Client: How does a small binder grip a site that mixes aromatic rings with charged and hydrogen-bonding side chains? The target is a DMP19 family protein from Sorangiineae bacterium MSr11367.

Target sequence: MAKRSPYLVKRPTKPLNDEHLIRAVLETMWQSVEIHGDYDDLRAGLILATPGQVAVFAVRWCDHEVCNGGFHQLFYNSTGILFPEAVQGLQQIGATDYASFFSQAASLLPSADVPRDRDERIRLLERVPYELWKKQIKPVEDAYYALRRTGTTVERHAARYVEEHSEDFFDVEVLN

Starting 64-residue minibinder: SRERDIRELKYLVKGFAKDVKKLTDLYENDDDEDEGALEKMFLASYIQWDAREIKKTIKRLKAS

Structure prediction before any mutation:
Amino acid sequence: MAKRSPYLVKRPTKPLNDEHLIRAVLETMWQSVEIHGDYDDLRAGLILATPGQVAVFAVRWCDHEVCNGGFHQLFYNSTGILFPEAVQGLQQIGATDYASFFSQAASLLPSADVPRDRDERIRLLERVPYELWKKQIKPVEDAYYALRRTGTTVERHAARYVEEHSEDFFDVEVLN
Amino acid sequence: SRERDIRELKYLVKGFAKDVKKLTDLYENDDDEDEGALEKMFLASYIQWDAREIKKTIKRLKAS
Repeated sequence: MAKRSPYLVKRPTKPLNDEHLIRAVLETMWQSVEIHGDYDDLRAGLILATPGQVAVFAVRWCDHEVCNGGFHQLFYNSTGILFPEAVQGLQQIGATDYASFFSQAASLLPSADVPRDRDERIRLLERVPYELWKKQIKPVEDAYYALRRTGTTVERHAARYVEEHSEDFFDVEVLN
Repeated sequence: SRERDIRELKYLVKGFAKDVKKLTDLYENDDDEDEGALEKMFLASYIQWDAREIKKTIKRLKAS
């Protein structure tokens, strides 16, 4: 029995821009991988994915949170369960500055690790006065958004990675 | 706790309303370019999750 990710998608017949390419490769994982449950639910979905699929999935979810509401929102919301995969994924796709920003944000929590459990993350956030959080995170978020404005985006890194590692994302015909 | 559940419910309702507004704004600007395709996907996921969590939180408050 050949080992194939169930999340592989059909290769597009025409070129796609970065956003559309990422959407295409995430289409099946989106339906199947549960981020809003506990870690057992997440792990059950991720163990079936290729390393590239895990990376792109995690970084896009987490980058979206940061772009929408900063690192506080990332840690507060369900998406924070993906934080370990996102840090590793950012390194893997060559987005090392973004990985550094993630690590700097995590260092502001009163914990050695970012917990998988949402309730635990919320309790850690509650231990940091919000006005102090805002002051400490501001330079990290300013640098994050400034890097994005140069065009060096997580999306750009992810799309390049997809193109360079197509076997992780697109169906390959198995010959007998 | 009851106090945590009240805070969670307020957060969920605020996030739900914000995300619904963003999603409807995206569809109202229907330009067929698919520039917001990934954003629509993220918003839809969170709107559905928020609705489920709101229901759960209300159940916990009723049981307290």

Consultant: It has to cover the rings while leaving buried polar groups with partners. All structures and binding effects here are predictions from modelled interfaces, not measurements.

Client: What about swapping the binder's arginine 7 to glutamate and arginine 52 to leucine?

Consultant: Arg7, in the first helix, forms a salt bridge with target Glu126; Arg52, in the second, grazes target Glu34 and His36. The pair is predicted to be harmful, leaving no reliable pose. Glu7 might repel Glu126, but neither swap is tested alone.

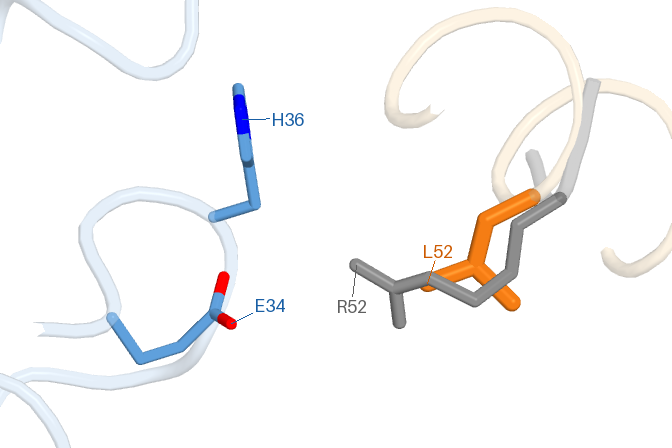
Arginine 52 to leucine, overlaid on the earlier pose near target Glu34 and His36, with old side chains gray, new ones orange and target residues blue. Only one of the repeated predictions is pictured each time, with dashes for its possible hydrogen bonds; the text counts only contacts that most of the models share.

Client: Serine 45 to threonine, with tyrosine 46 to tryptophan?

Consultant: Both second-helix residues touch target His36 and Trp61, and Tyr46 also hydrogen-bonds to target Glu65 and Thr79. The variant comes out behind in the prediction and finds no convincing placement. Extra bulk may crowd this patch.

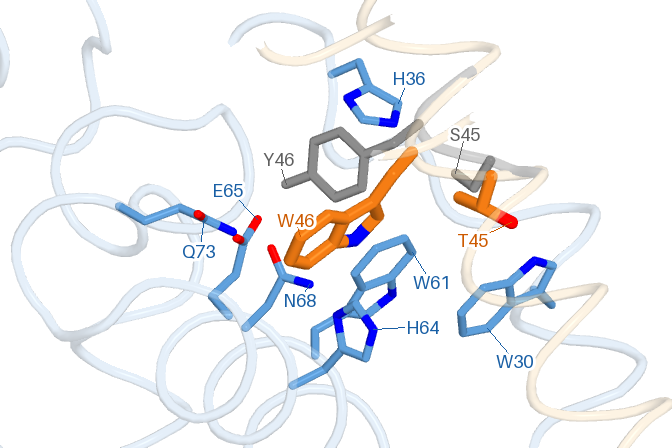
Both swaps at 45 and 46, overlaid on the earlier pose near target His36, Trp61 and Glu65.

Client: Arginine 4 to methionine?

Consultant: Arg4, early in the first helix, has no lasting target contact. Predicted affinity falls and the pose becomes uncertain, which the contacts do not explain.

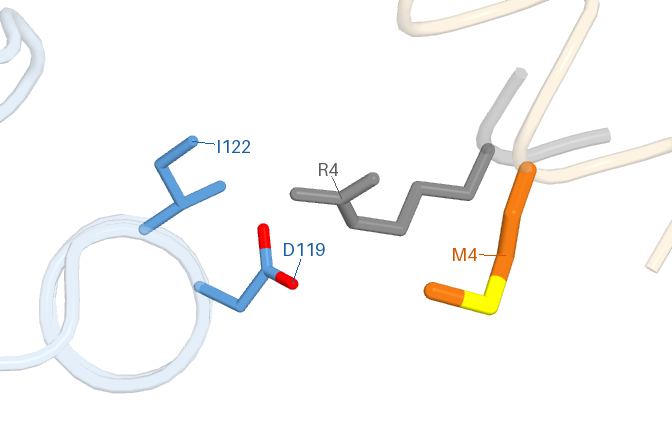
Arginine 4 to methionine, with target Asp119 and Ile122.

Client: Arginine 7 to histidine, plus phenylalanine 42 to leucine?

Consultant: Arg7 pairs with target Glu126, while Phe42, in the second helix, nestles among target Trp30, Arg60, Trp61 and His64. The modelled interface deteriorates, with no dependable pose. Leucine may fill that aromatic pocket poorly, though either swap could be responsible.

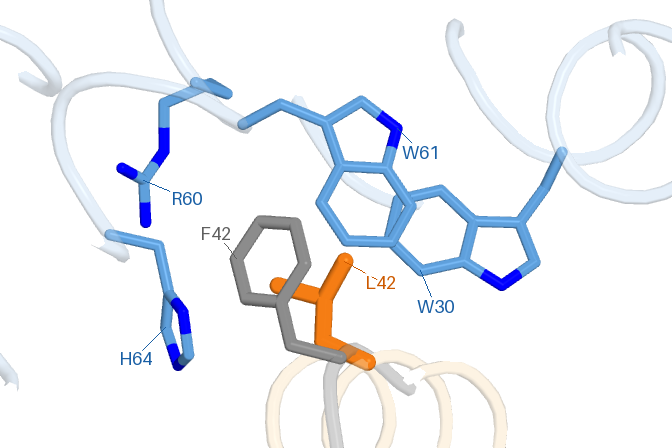
Phenylalanine 42 to leucine, overlaid on the earlier pose among target Trp30, Arg60, Trp61 and His64.

Client: Glutamate 39 to threonine and phenylalanine 42 to tyrosine?

Consultant: Glu39 hydrogen-bonds to target His64, a helical turn from Phe42 in its pocket. These swaps are predicted to be damaging, and no clear binding mode emerges. A buried hydroxyl, the lost hydrogen bond or both could be the cause.

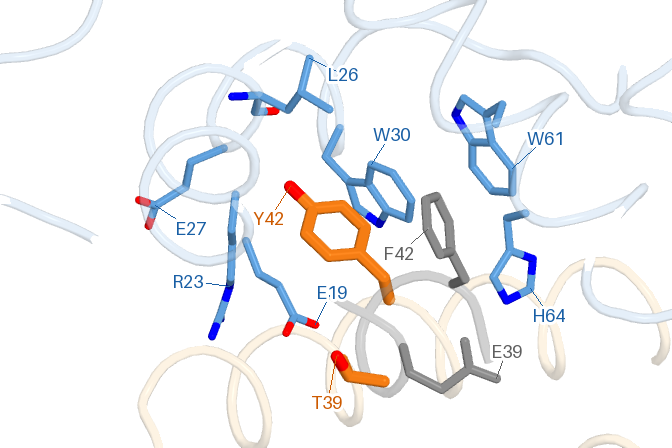
Both swaps at 39 and 42, overlaid on the earlier pose near target Trp30, Trp61 and His64.

Client: Arginine 7 to tyrosine, with serine 45 to aspartate?

Consultant: Arg7 has its salt bridge; Ser45 hydrogen-bonds to target His36 and rests against target Trp61. The modelled interface improves, making this the current lead. Tyr7 lies against target Tyr76, Asp45 keeps serine's contacts, and binder Lys18 and Asp19 engage target Asn68. Ring packing may help, as may a carboxylate beside histidine.

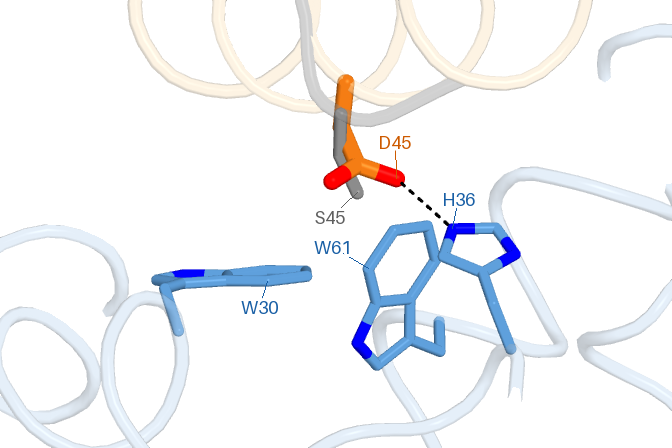
Serine 45 to aspartate, with target Trp30, His36 and Trp61.

Client: Tyrosine 46 to histidine?

Consultant: Tyr46 contacts target His36, Trp61, Glu65 and Asn77, and hydrogen-bonds to Glu65, Thr79 and nearby backbone. The swap is predicted to be advantageous and joins the current lead. His46 hydrogen-bonds to Glu65 and Asn77, while binder Trp49 gains target Asn77 and Ser78. The smaller ring may let its neighbour settle closer.

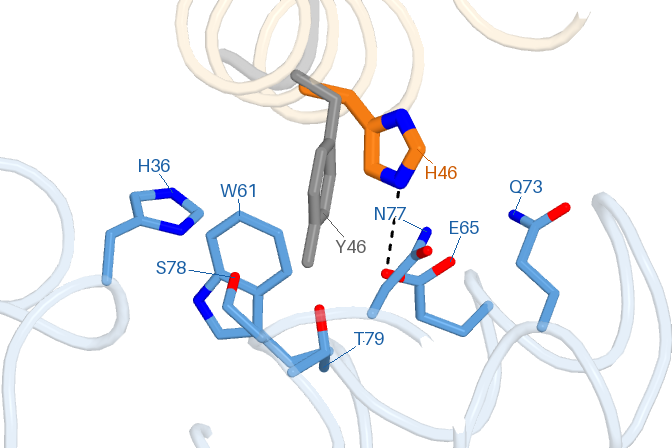
Tyrosine 46 to histidine, with target Trp61, Glu65, Asn77 and Thr79.

Client: Glutamate 39 to alanine?

Consultant: Glu39 now leans on target His64. The variant comes out behind in the prediction. Alanine hardly reaches that ring, so lost packing is the likely cost.

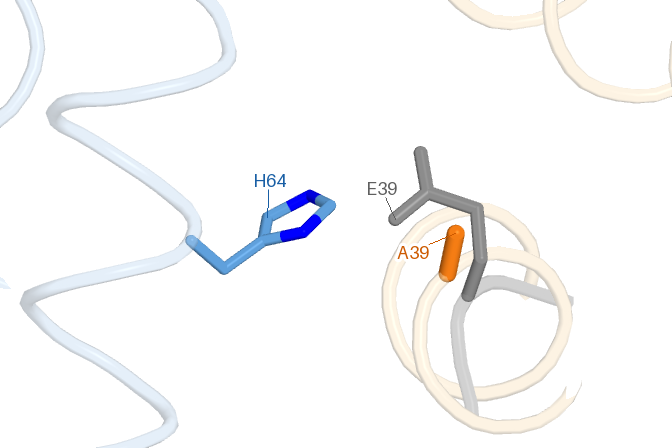
Glutamate 39 to alanine, beside target His64.

Client: Tryptophan 49 to histidine?

Consultant: Trp49, in the second helix, spans target His36, Asn77, Ser78 and Arg118, and hydrogen-bonds to Ser78. Predicted affinity falls sharply. His49 retains only His36, apparently being too small to bridge the patch.

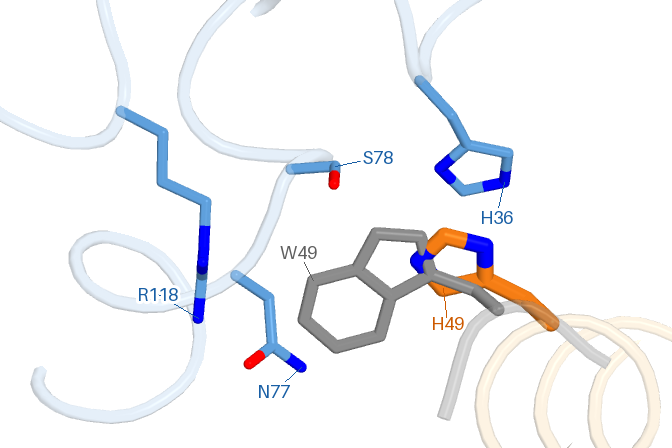
Tryptophan 49 to histidine, with target His36, Asn77, Ser78 and Arg118.

Client: Aspartate 19 to asparagine, with histidine 46 back to tyrosine?

Consultant: Asp19, in the first helix, only brushes target Asn68; His46 bonds to target Glu65 and Asn77. The pair is predicted to be harmless but no gain, so the current lead stays. Asn19 also just brushes Asn68. Tyr46 recovers its old contacts, while binder Trp49 loses target Asn77 and its Ser78 hydrogen bond. Opposing effects may cancel.

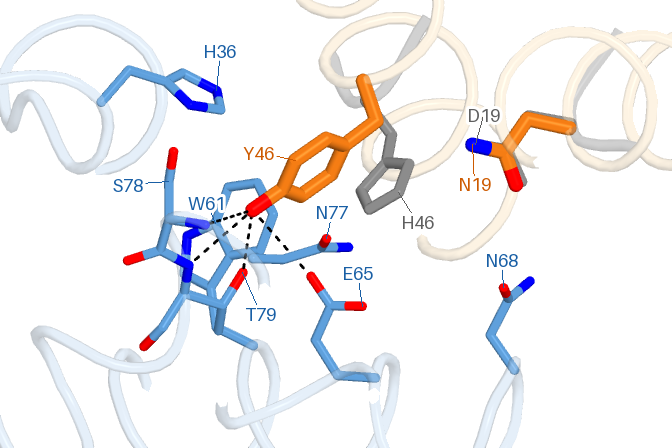
Both swaps at 19 and 46, with target Glu65, Asn68, Asn77 and Thr79.

Client: Glutamate 8 to alanine and tryptophan 49 to tyrosine?

Consultant: Glu8, in the first helix, hydrogen-bonds to target Tyr76 and pairs with target Arg118, which Trp49 also touches. The modelled interface deteriorates greatly. Ala8 loses both bonds, and Tyr49 hydrogen-bonds to Arg118 but gives up target Asn77. Both losses may contribute.

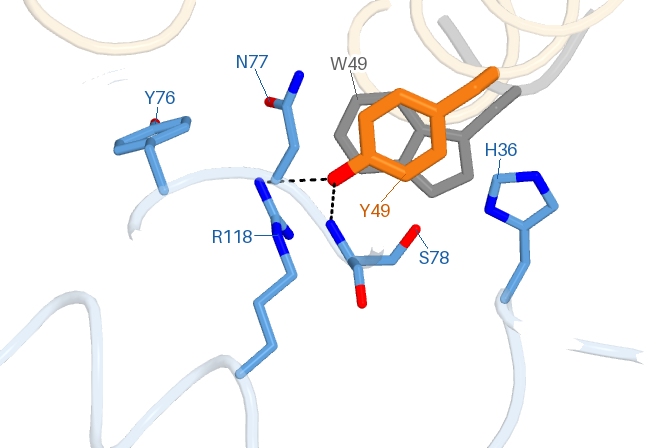
Tryptophan 49 to tyrosine, with target His36, Asn77, Ser78 and Arg118.

Client: Phenylalanine 42 to asparagine?

Consultant: In the current lead, Phe42 sits against target Trp30, Trp61, His64 and Glu65. This is predicted to be severely damaging, with no credible pose. A small polar amide probably cannot replace a hydrophobic ring between tryptophans.

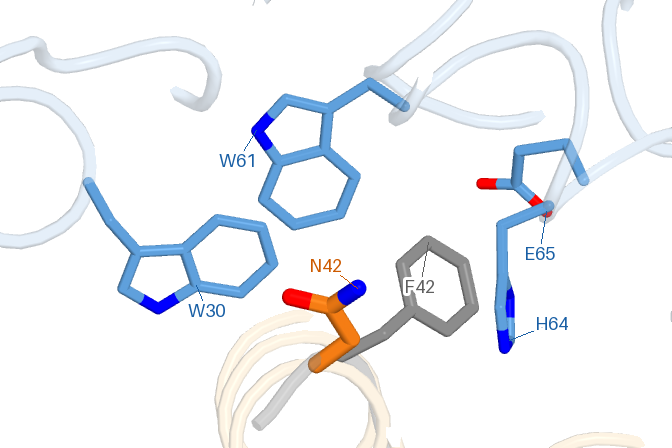
Phenylalanine 42 to asparagine, overlaid on the earlier pose among target Trp30, Trp61, His64 and Glu65.

Client: Aspartate 19 to asparagine alone?

Consultant: Asp19 makes only glancing contact with target Asn68. Predicted affinity rises, and this becomes the current lead. Asn19 hydrogen-bonds to Asn68, perhaps because an amide can both donate and accept. Binder Leu43 gains target His64, though His46 loses its bond to target Glu65. The earlier tie suggests that Tyr46 offsets this gain.

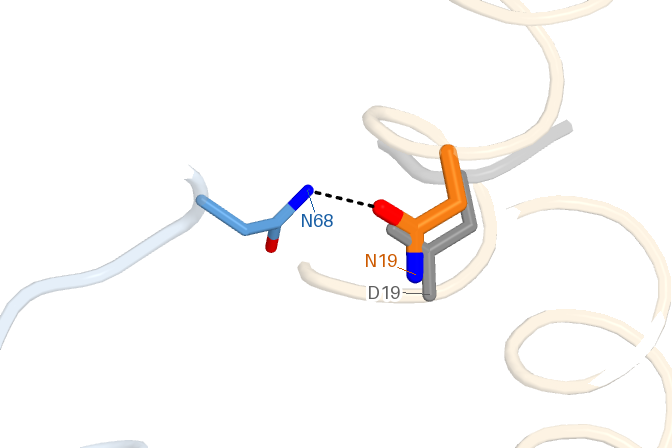
Aspartate 19 to asparagine, beside target Asn68.

Client: Tryptophan 49 to tyrosine by itself?

Consultant: Trp49 still reaches from target His36 to Arg118. The variant comes out far behind in the prediction. Tyr49 touches His36 and Ser78 but loses Asn77, Arg118 and the Ser78 hydrogen bond. A single ring seems unable to match the indole's breadth and its hydrogen-bond donor.

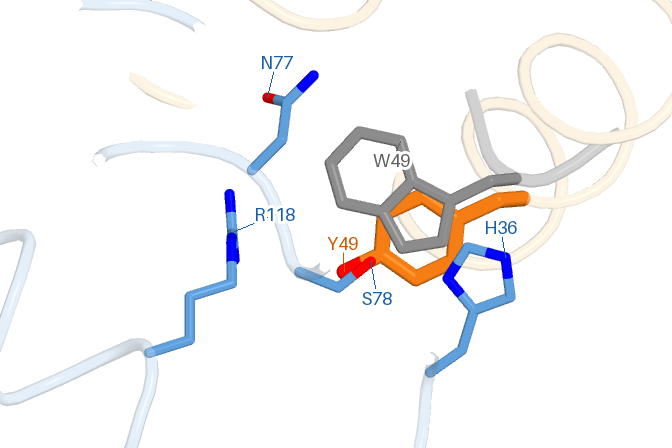
Tryptophan 49 to tyrosine, with target His36, Asn77, Ser78 and Arg118.

Client: Leucine 12 to phenylalanine?

Consultant: Leu12, in the first helix, has no consistent target partner. The swap is predicted to be harmful. Phe12 skims target Arg118 while binder Trp49 loses contact with it, so the new ring may disturb a more useful interaction.

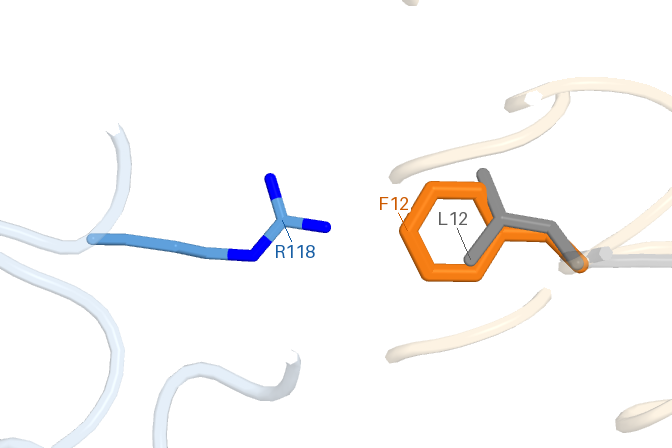
Leucine 12 to phenylalanine, near target Arg118.

Client: Tyrosine 7 back to arginine?

Consultant: Tyr7 rests on target Tyr76. With the reversal, predicted affinity falls. Arg7 restores the salt bridge to target Glu126, but an exposed ion pair competes with water and may be worth less than ring packing. This isolates a benefit for Tyr7.

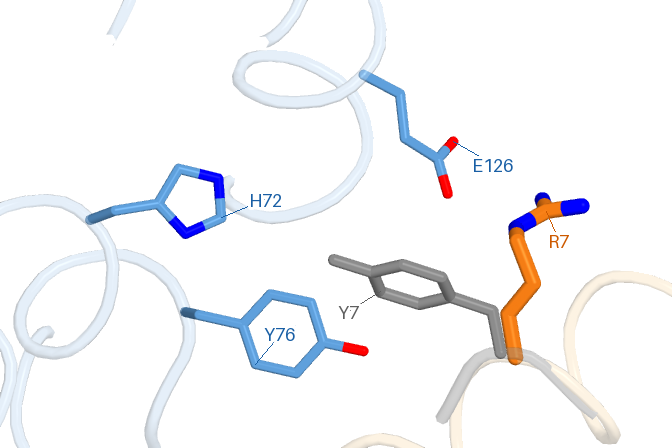
Tyrosine 7 to arginine, with target His72, Tyr76 and Glu126.

Client: Histidine 46 to tyrosine, together with tryptophan 49 to tyrosine?

Consultant: His46 now hydrogen-bonds to target His64 and Asn77, next to Trp49's broad patch. The modelled interface deteriorates. Tyr46 regains its bonds to target Glu65 and Thr79, but Tyr49 keeps only target His36. The drop is smaller than with Tyr49 alone, so Tyr46 may partly compensate.

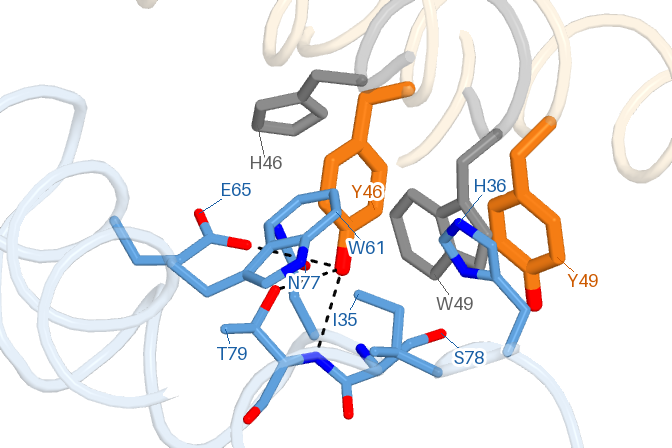
Both tyrosine swaps at 46 and 49, with target His36, Trp61, Glu65, Asn77 and Thr79.

Client: Which design is best overall?

Consultant: The one carrying Tyr7, Asn19, Asp45 and His46. It comes out far ahead of the start in the prediction, with a confidently modelled interface.

Final sequence: SRERDIYELKYLVKGFAKNVKKLTDLYENDDDEDEGALEKMFLADHIQWDAREIKKTIKRLKAS

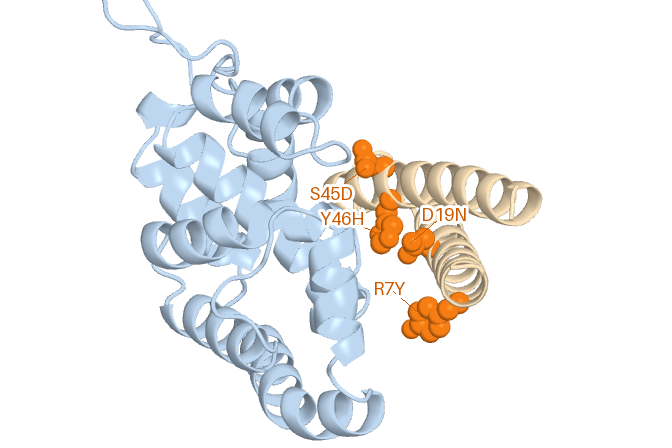
The final complex, with the target pale blue, the binder pale orange and side chains that differ from the start as orange spheres.

Client: So what does this target want from a binder?

Consultant: The predictions favor two aromatic anchors on the binder's second helix: Phe42 among target Trp30, Arg60, Trp61 and His64, and Trp49 across target His36, Asn77, Ser78 and Arg118. Between them, they favor compact, polar His46. Asp45 hydrogen-bonds to target His36, though its own benefit is never isolated. Position 39 seems to need more reach than alanine offers.

On the first helix, they favor a tyrosine at 7 against target Tyr76 and an amide at 19 facing target Asn68. The binder also keeps Glu8, paired with target Arg118, and Arg4, which ends up paired with target Glu126. The swaps to avoid, by these predictions, are smaller rings at 49, a small polar residue at 42, methionine at 4 and a bulky ring at 12.